Target sequence: MDVTRKRARAWLRMCSRIELDRAMEEARLTEQQREVIELMFTRGLSVVAIKLRCNMDESTVKRILARSYDKIYNVIM

Starting nanobody (VHH) sequence: EVQLVESGGGLVQPGGSLRLSCTTSTSSVFVKDMGWYRQAPGKQRELVASIGLIGNTKYADSMKGRFTISRDNARNTVFLEMNNLTTEDTAVYYCNALLRVRGGPKRYYWGQGTQVTVSS

Backbone model:
């Protein structure tokens, strides 16, 4: 995972719920992207847990996360 | 209308300290960058310090070590802690923010300013 995605993930791990909601709205995350980000960063689910809960394969969850990290990075930087 | 509301200015003796704060007047904004500028009589407005959303800071060289900028992202508030003040710090201090009002463009906004006077 590249530097910009690592920075977005780090920020998402540290931010408050209010900050998270504002950033997701500003980044214009899709409903699916928002759901995956919330499951991981507010409920603490692993990629495996998310795939099972959302009926996706693991590569799909990882792709959604990567796209979400790119969008988040663009608005926080 | 978005307003930046400063507080914490006043009269202080040399060597003293002040803490400025600045808050946006509405919750329907996404605030990216915040900062403090100052303008002494007869001088150009100059950057004091700025801080980005991820906590990245920038200070003017003359303020390093004496001033500390910080922010509370949940409250959309920026602070400037000023220590060991001298008469050369006397100025009007302005809050500045780069923000987007929901549905609108990202723009710079300025506060009205708060007077800091350092005098014996």
């Amino acid at each position: 995972m590249d530097v910009t995605r690592k920075r977005a993930r780090a920020w998402l791990r540290m931010c408050s719920r209010i900050e998270l909601d504002r950033a997701m709205e500003e980044a214009r995350l899709t409903e699916q992207q928002r759901e995956v980000i919330e499951l991981m960063f507010t409920r603490g689910l692993s990629v495996v847990a998310i795939k099972l809960r959302c009926n996706m394969d693991e590569s799909t969850v990882k792709r959604i996360l990567a796209r979400s990290y790119d969008k988040i990075y663009n608005v926080i930087m | 209308e978005v307003q930046l509301v400063e507080s914490g200015g006043g009269l202080v003796q040399p060597g003293g300290s002040l803490r400025l704060s600045c808050t946006t007047s509405t919750s329907s904004v996404f605030v990216k960058d915040m900062g403090w500028y100052r303008q002494a009589p007869g001088k150009q407005r100059e950057l004091v310090a700025s801080i980005g959303l991820i906590g990245n800071t920038k200070y003017a060289d003359s303020m390093k070590g004496r001033f500390t900028i910080s922010r509370d992202n949940a409250r959309n508030t920026v602070f400037l802690e000023m220590n060991n003040l001298t008469t050369e710090d006397t100025a009007v201090y302005y809050c500045n923010a780069l923000l987007r009002v929901r549905g609108g463009p990202k723009r710079y906004y300025w506060g009205q300013g708060t007077q800091v006077t350092v005098s014996s």

The target is an RNA polymerase sigma-70 region 4 domain-containing protein from the Terrabacteria group. Its largely helical site combines a hydrophobic patch (Trp11, Val75, Ile76, Met77) with charged residues (Glu19, Arg22, Glu25, Glu26). The nanobody meets it with all three CDRs and framework residues Asn73, Ala74 and Asn76. Numbering is sequential along each chain, not by an antibody scheme, and all substitutions are in the binder. Every structure and binding effect here is a computed estimate awaiting experimental confirmation.

## Step 1: positions 52, 54 and 56

For binding to the target, combining p.Gly52Asn, p.Ile54Leu and p.Asn56Asp in CDR2 is predicted to be beneficial. Leu54 keeps isoleucine's contacts with target Trp11, Ile76 and Met77 and also reaches Arg7 and Tyr73. Positions 52 and 56 previously had no stable contact. Now Asn52 rests against target Met77, which binder Lys32 stops packing against, and Asp56 forms a salt bridge with target Arg7. Binder Leu53 gains a backbone hydrogen bond to target Trp11. All three substitutions enter the working design.

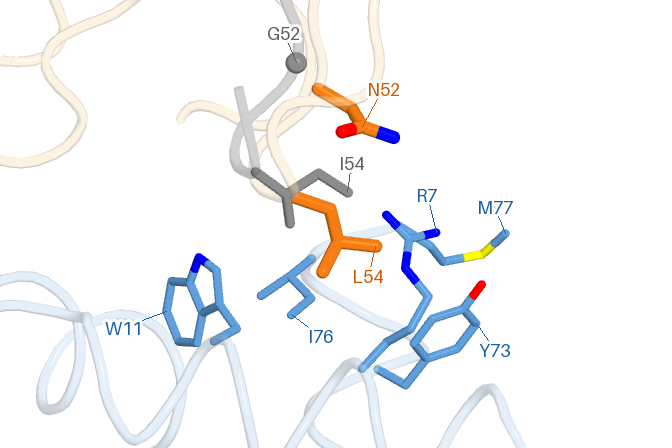
p.Ile54Leu and p.Gly52Asn beside target Arg7, Trp11, Tyr73, Ile76 and Met77, with old side chains gray, new ones orange and target residues blue. Here and below, any dashes link polar atoms that lie close in one sampled model; the discussion ignores those that don't recur across predictions.

## Step 2: position 30

The predicted affinity conferred by p.Phe30Arg trails far behind that of the working design. In CDR1, Phe30 lies against target Arg22, Glu26 and Val75, whereas the variant has no reliable placement. A flexible, charged arginine probably fills this space poorly and may repel Arg22. Phe30 stays.

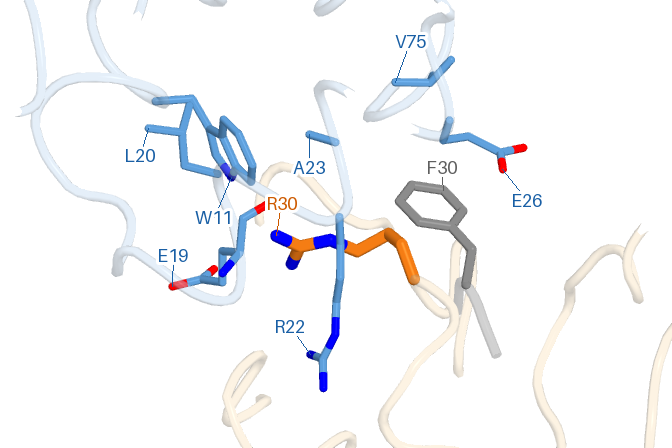
p.Phe30Arg laid onto the earlier pose, near target Arg22, Glu26 and Val75.

## Step 3: position 56

For the p.Asp56Glu variant, predicted affinity falls. Glutamate retains the charge that pairs Asp56 with target Arg7, yet the complex cannot be modelled with confidence. Charge alone seems insufficient, and the longer side chain may misplace the carboxylate. Asp56 is kept.

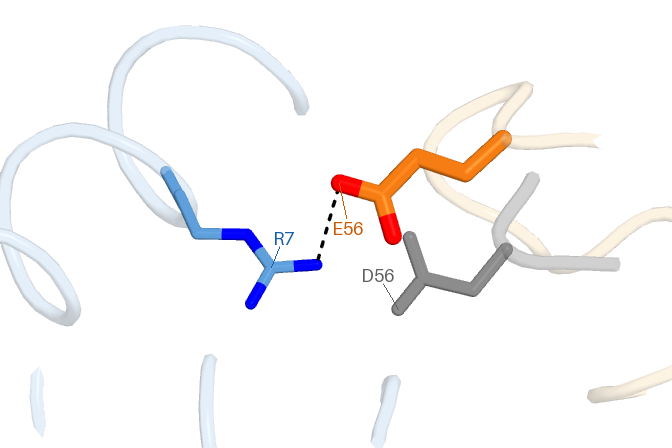
p.Asp56Glu and target Arg7.

## Step 4: position 56

What p.Asp56Tyr is expected to do to binding is weaken it. A hydrogen bond replaces the salt bridge to target Arg7. Binder Asn52 also leaves target Met77, and binder Leu54 leaves target Arg7 and Tyr73, suggesting that the bulky ring disturbs its neighbours. The substitution is dropped.

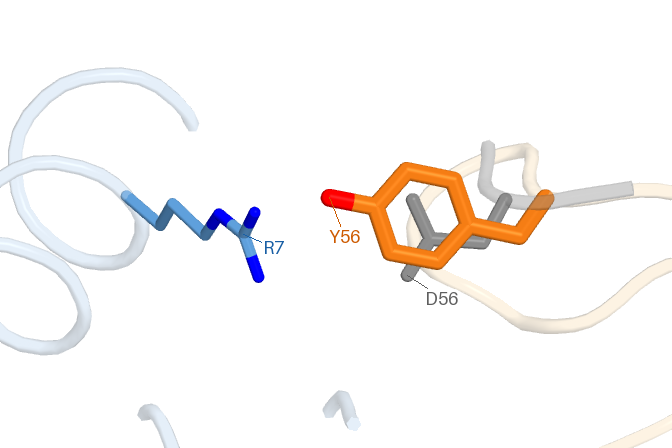
p.Asp56Tyr and target Arg7.

## Step 5: position 56

p.Asp56Ser is predicted to be detrimental to binding. Small, neutral serine cannot form a salt bridge with target Arg7, and its pose is uncertain. Taken with glutamate and tyrosine, this suggests that both aspartate's charge and its length matter, and Asp56 remains.

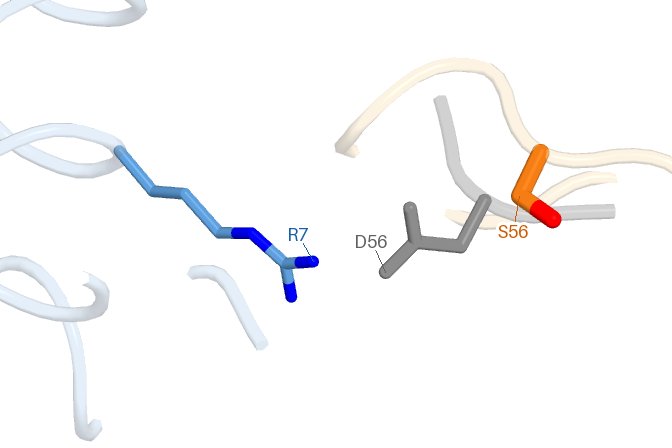
p.Asp56Ser and target Arg7.

## Step 6: position 33

The computed affinity conferred by p.Asp33Asn exceeds that of the working design. This CDR1 residue only grazes target Met77 before and after, so contacts do not explain the gain. Met77 ends the modelled chain, and removing a negative charge near its terminal carboxylate might help. Asn33 is carried forward.

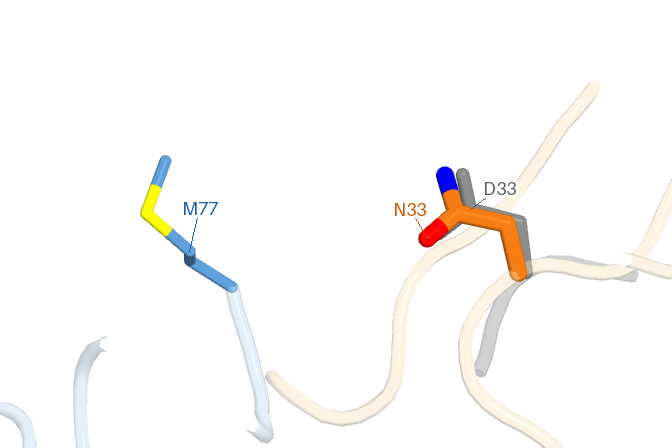
p.Asp33Asn and target Met77.

## Step 7: positions 54, 56 and 100

With p.Leu54Glu, p.Asp56Met and p.Arg100Gly, predicted affinity falls sharply. No dependable pose emerges. The set puts a charge in leucine's largely hydrophobic seat and removes the binder's salt-bridge partners for target Arg7 and Glu26, the latter from CDR3. Any of these could be responsible, and none is kept.

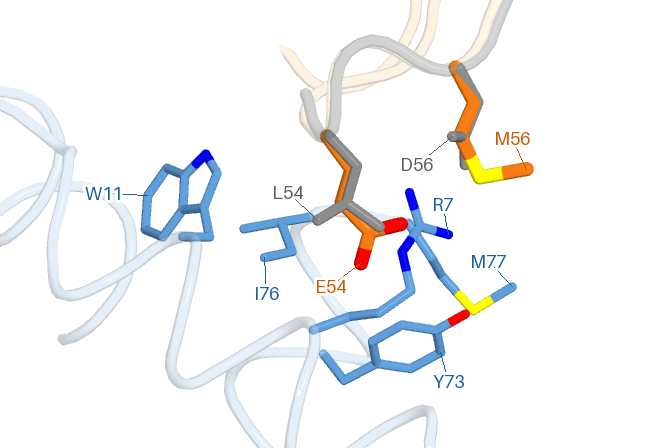
p.Leu54Glu and p.Asp56Met laid onto the earlier pose, near target Arg7, Trp11 and Ile76.

## Step 8: positions 29, 32 and 53

Together, p.Val29Pro, p.Lys32Met and p.Leu53Ile are expected to weaken binding greatly. Pro29, like valine, only brushes target Arg22. Met32 packs against target Ile76, where lysine made only glancing contacts nearby. Ile53 touches target Trp11 and Ile76 but lacks leucine's backbone hydrogen bonds to them.

The pose shifts: binder Phe30 trades target Glu26 for Ala23, and binder Leu54 loses target Tyr73 and its backbone bond to Ile76. Target Arg22 gains a hydrogen bond with binder Ser28 but also a like-charged neighbour, binder Arg102. The new contacts apparently cannot replace the backbone pairing, and the set is discarded.

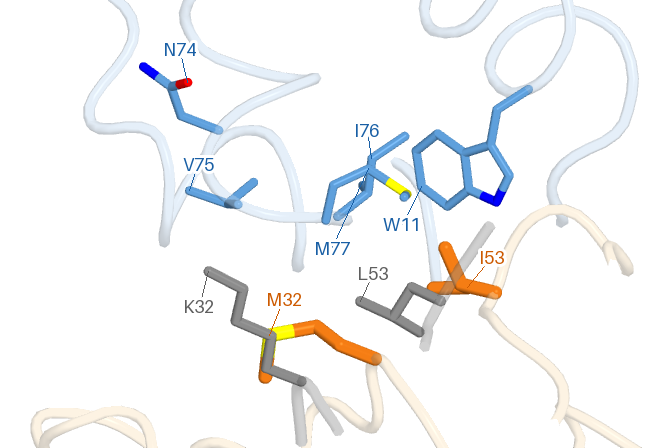
p.Leu53Ile and p.Lys32Met beside target Trp11, Ile76 and Met77.

## Step 9: positions 32, 53 and 54

For binding, the set p.Lys32Thr, p.Leu53Gly and p.Leu54Asp is predicted to be highly detrimental. The variant cannot be placed reliably. Besides shortening residue 32, it replaces both leucines covering target Ile76, one with flexible glycine and one with a charge, which probably undermines the hydrophobic contact. The working design is unchanged.

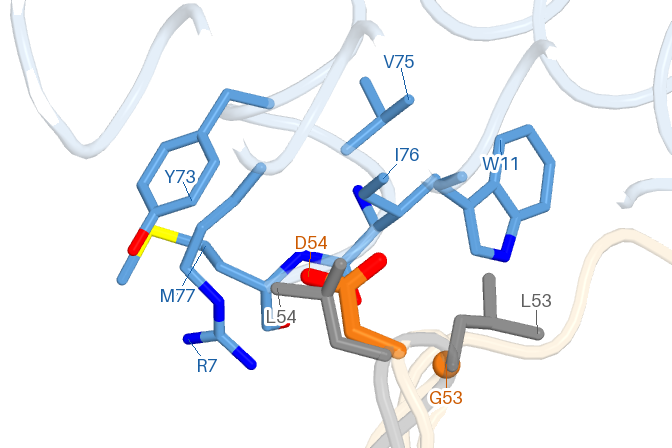
p.Leu54Asp and p.Leu53Gly laid onto the earlier pose, near target Trp11, Tyr73 and Ile76.

## Step 10: position 54

The modelled affinity conferred by the reversion p.Leu54Ile trails that of the working design. Isoleucine keeps target Arg7, Tyr73 and Ile76, including the backbone bond to Ile76, but loses Trp11 and Met77. Binder Leu53 picks up packing against target Trp11. Leucine branches farther from the backbone and seems to fit better, so it stays.

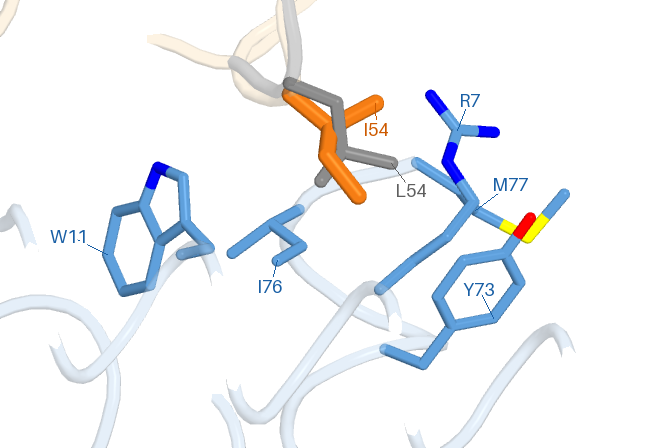
p.Leu54Ile among target Arg7, Trp11, Tyr73, Ile76 and Met77.

## Step 11: positions 102, 106 and 107

For the variant with p.Arg102Pro, p.Lys106Leu and p.Arg107Gln in CDR3, predicted affinity rises markedly. Arg102's salt bridge with target Glu25 disappears, as does Lys106's faint contact with target Glu26. None of the new residues touches the target consistently, though binder Ser27 gains a backbone hydrogen bond to target Arg22.

These contacts hardly account for so large a gain. Proline may stiffen the loop, or less positive charge may suit an arginine-rich target. The three join the working design, their individual effects unresolved.

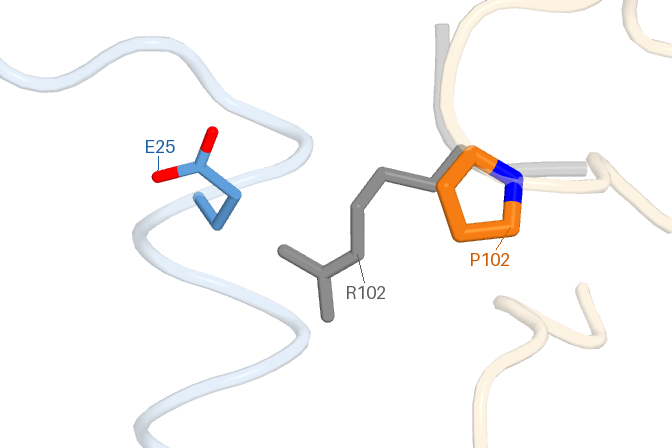
p.Arg102Pro and target Glu25.

## Step 12: positions 30, 53 and 100

What p.Phe30Gly, p.Leu53Tyr and p.Arg100Tyr are predicted to do to binding is weaken it severely. The pose is unresolved. Glycine leaves nothing to pack against target Arg22, Glu26 and Val75, Tyr53 may crowd target Ile76, and Tyr100 has no charge to pair with target Glu26. The set is not adopted.

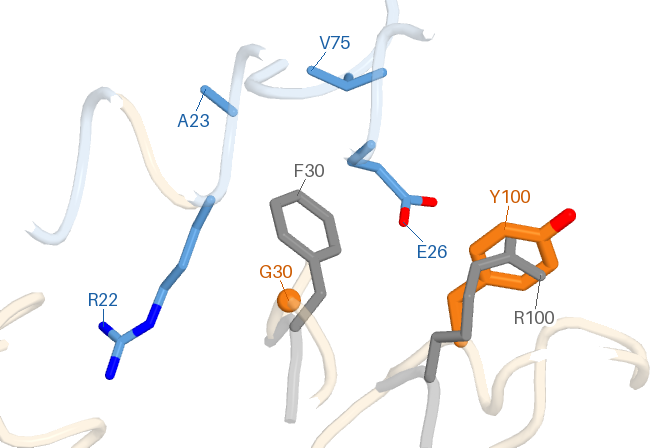
p.Arg100Tyr and p.Phe30Gly laid onto the earlier pose, near target Arg22, Glu26 and Val75.

## Step 13: positions 54, 104 and 107

Combining p.Leu54Ile, p.Gly104Arg and p.Gln107Ser is computed to be very detrimental to binding. Ile54 again loses target Met77, though it keeps Trp11 this time. CDR3 positions 104 and 107 make no lasting contact before or after, so contacts explain the drop only partly. Added positive charge or an altered loop shape may contribute. All three are dropped.

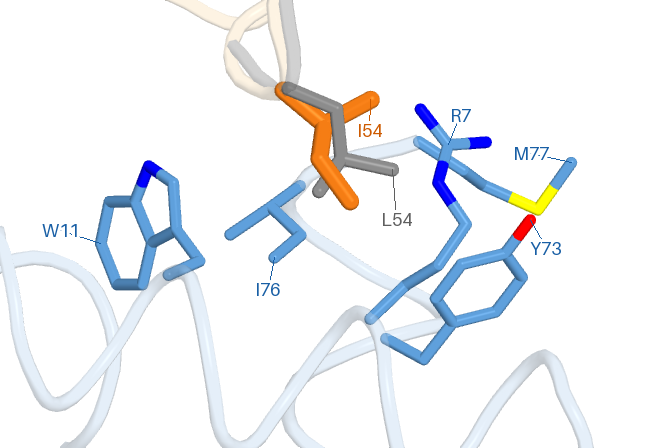
p.Leu54Ile among target Arg7, Trp11, Tyr73, Ile76 and Met77.

## Step 14: positions 30, 52 and 100

The expected affinity conferred by p.Phe30Tyr, p.Asn52Leu and p.Arg100Phe lies far below that of the working design. No trustworthy pose is found. Tyr30 adds a hydroxyl to the ring near target Val75, Leu52 replaces a polar residue beside target Met77, and Phe100 cannot form the salt bridge to target Glu26. Their effects are inseparable here, and none is retained.

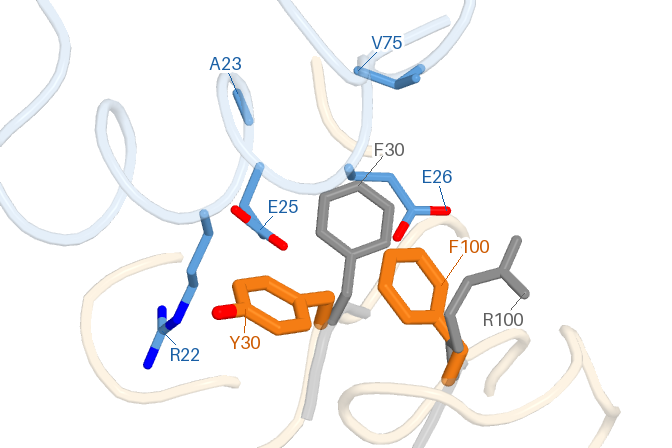
p.Phe30Tyr and p.Arg100Phe laid onto the earlier pose, near target Arg22, Glu26 and Val75.

## Step 15: positions 30, 32 and 56

With p.Phe30Met, p.Lys32Met and p.Asp56Trp, computed affinity falls steeply. The binder's placement is uncertain. Met30 lacks the flat ring that lay against target Arg22. The other side chains can supply neither Lys32's current hydrogen bond to the backbone of target Asn74 nor Asp56's salt bridge to target Arg7. Extra hydrophobicity seems a poor substitute, and the working design stands.

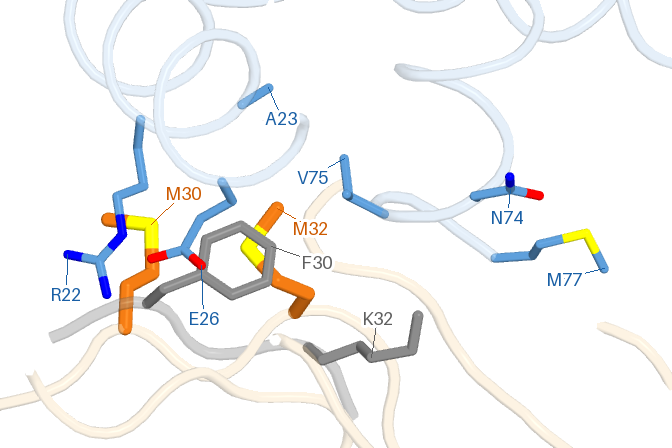
p.Phe30Met and p.Lys32Met near target Arg22, Glu26, Asn74 and Val75.

## Step 16: positions 27, 30 and 53

Jointly, p.Ser27Glu, p.Phe30Ser and p.Leu53Trp are predicted to weaken binding considerably. The model settles on no clear pose. Ser27 binds target Arg22 through a backbone hydrogen bond, which need not benefit from a glutamate. Ser30 gives up the aromatic packing, and Trp53 may be too large beside target Trp11 and Ile76. The set is discarded.

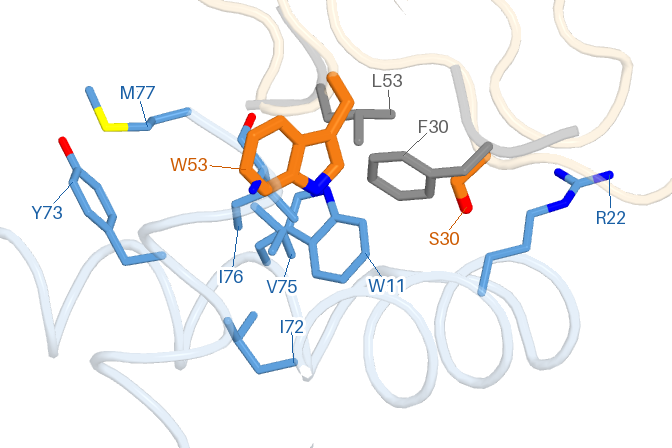
p.Leu53Trp and p.Phe30Ser laid onto the earlier pose, near target Trp11, Arg22 and Ile76.

## Step 17: positions 32, 53 and 56

For binding, p.Lys32Thr with p.Leu53Tyr and p.Asp56Ser is predicted to be strongly detrimental. The pose is again unreliable. Thr32 is probably too short to reach target Asn74, and Tyr53 adds bulk at target Ile76. Ser56, already unfavorable alone, lacks the charge for target Arg7. None is carried forward.

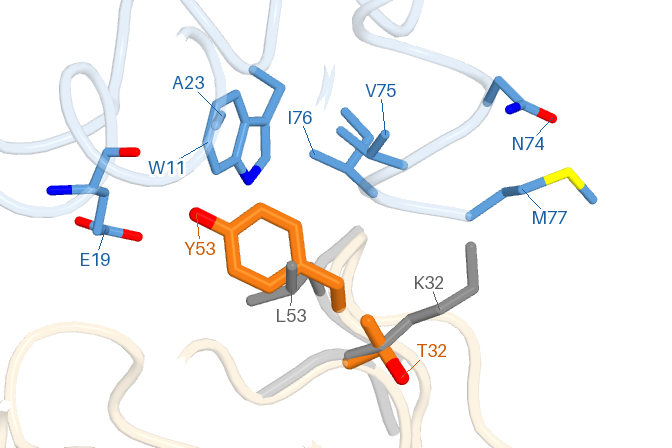
p.Leu53Tyr and p.Lys32Thr laid onto the earlier pose, near target Trp11, Asn74 and Ile76.

## Final design

The best design is that of step 11, carrying p.Asp33Asn, p.Gly52Asn, p.Ile54Leu, p.Asn56Asp, p.Arg102Pro, p.Lys106Leu and p.Arg107Gln. Its interface is modelled confidently, and it is predicted to bind far better than the starting nanobody.

Final sequence: EVQLVESGGGLVQPGGSLRLSCTTSTSSVFVKNMGWYRQAPGKQRELVASINLLGDTKYADSMKGRFTISRDNARNTVFLEMNNLTTEDTAVYYCNALLRVPGGPLQYYWGQGTQVTVSS

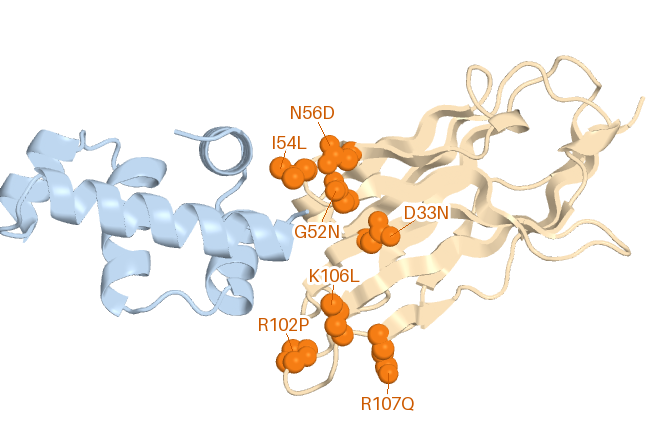
The final complex, with the target pale blue, the binder pale orange and side chains that differ from the start as orange spheres.

## What the target wants

The predictions favor leucines at binder positions 53 and 54, covering the target's Trp11 and Ile76 patch and pairing with the Ile76 backbone. They also favor a short acid, Asp56, for target Arg7, and Phe30 against target Arg22, Glu26 and Val75. Single substitutions support Phe30, Leu54, Asp56 and neutral Asn33. Leu53, Asn52 at target Met77, Lys32 at target Asn74 and Arg100 at target Glu26 are supported only by combined changes. Binder Ser27 and the untested framework residues Asn73 and Ala74 add hydrogen bonds around target Glu19 and Arg22.

Away from Arg100, the predictions favor a less positive CDR3, and its salt bridge to target Glu25 appears dispensable. They disfavor arginine at 30, isoleucine at 54, and longer or neutral residues at 56. More tentatively, they argue against acids at 54, large aromatics at 53 and removing the charge at 100.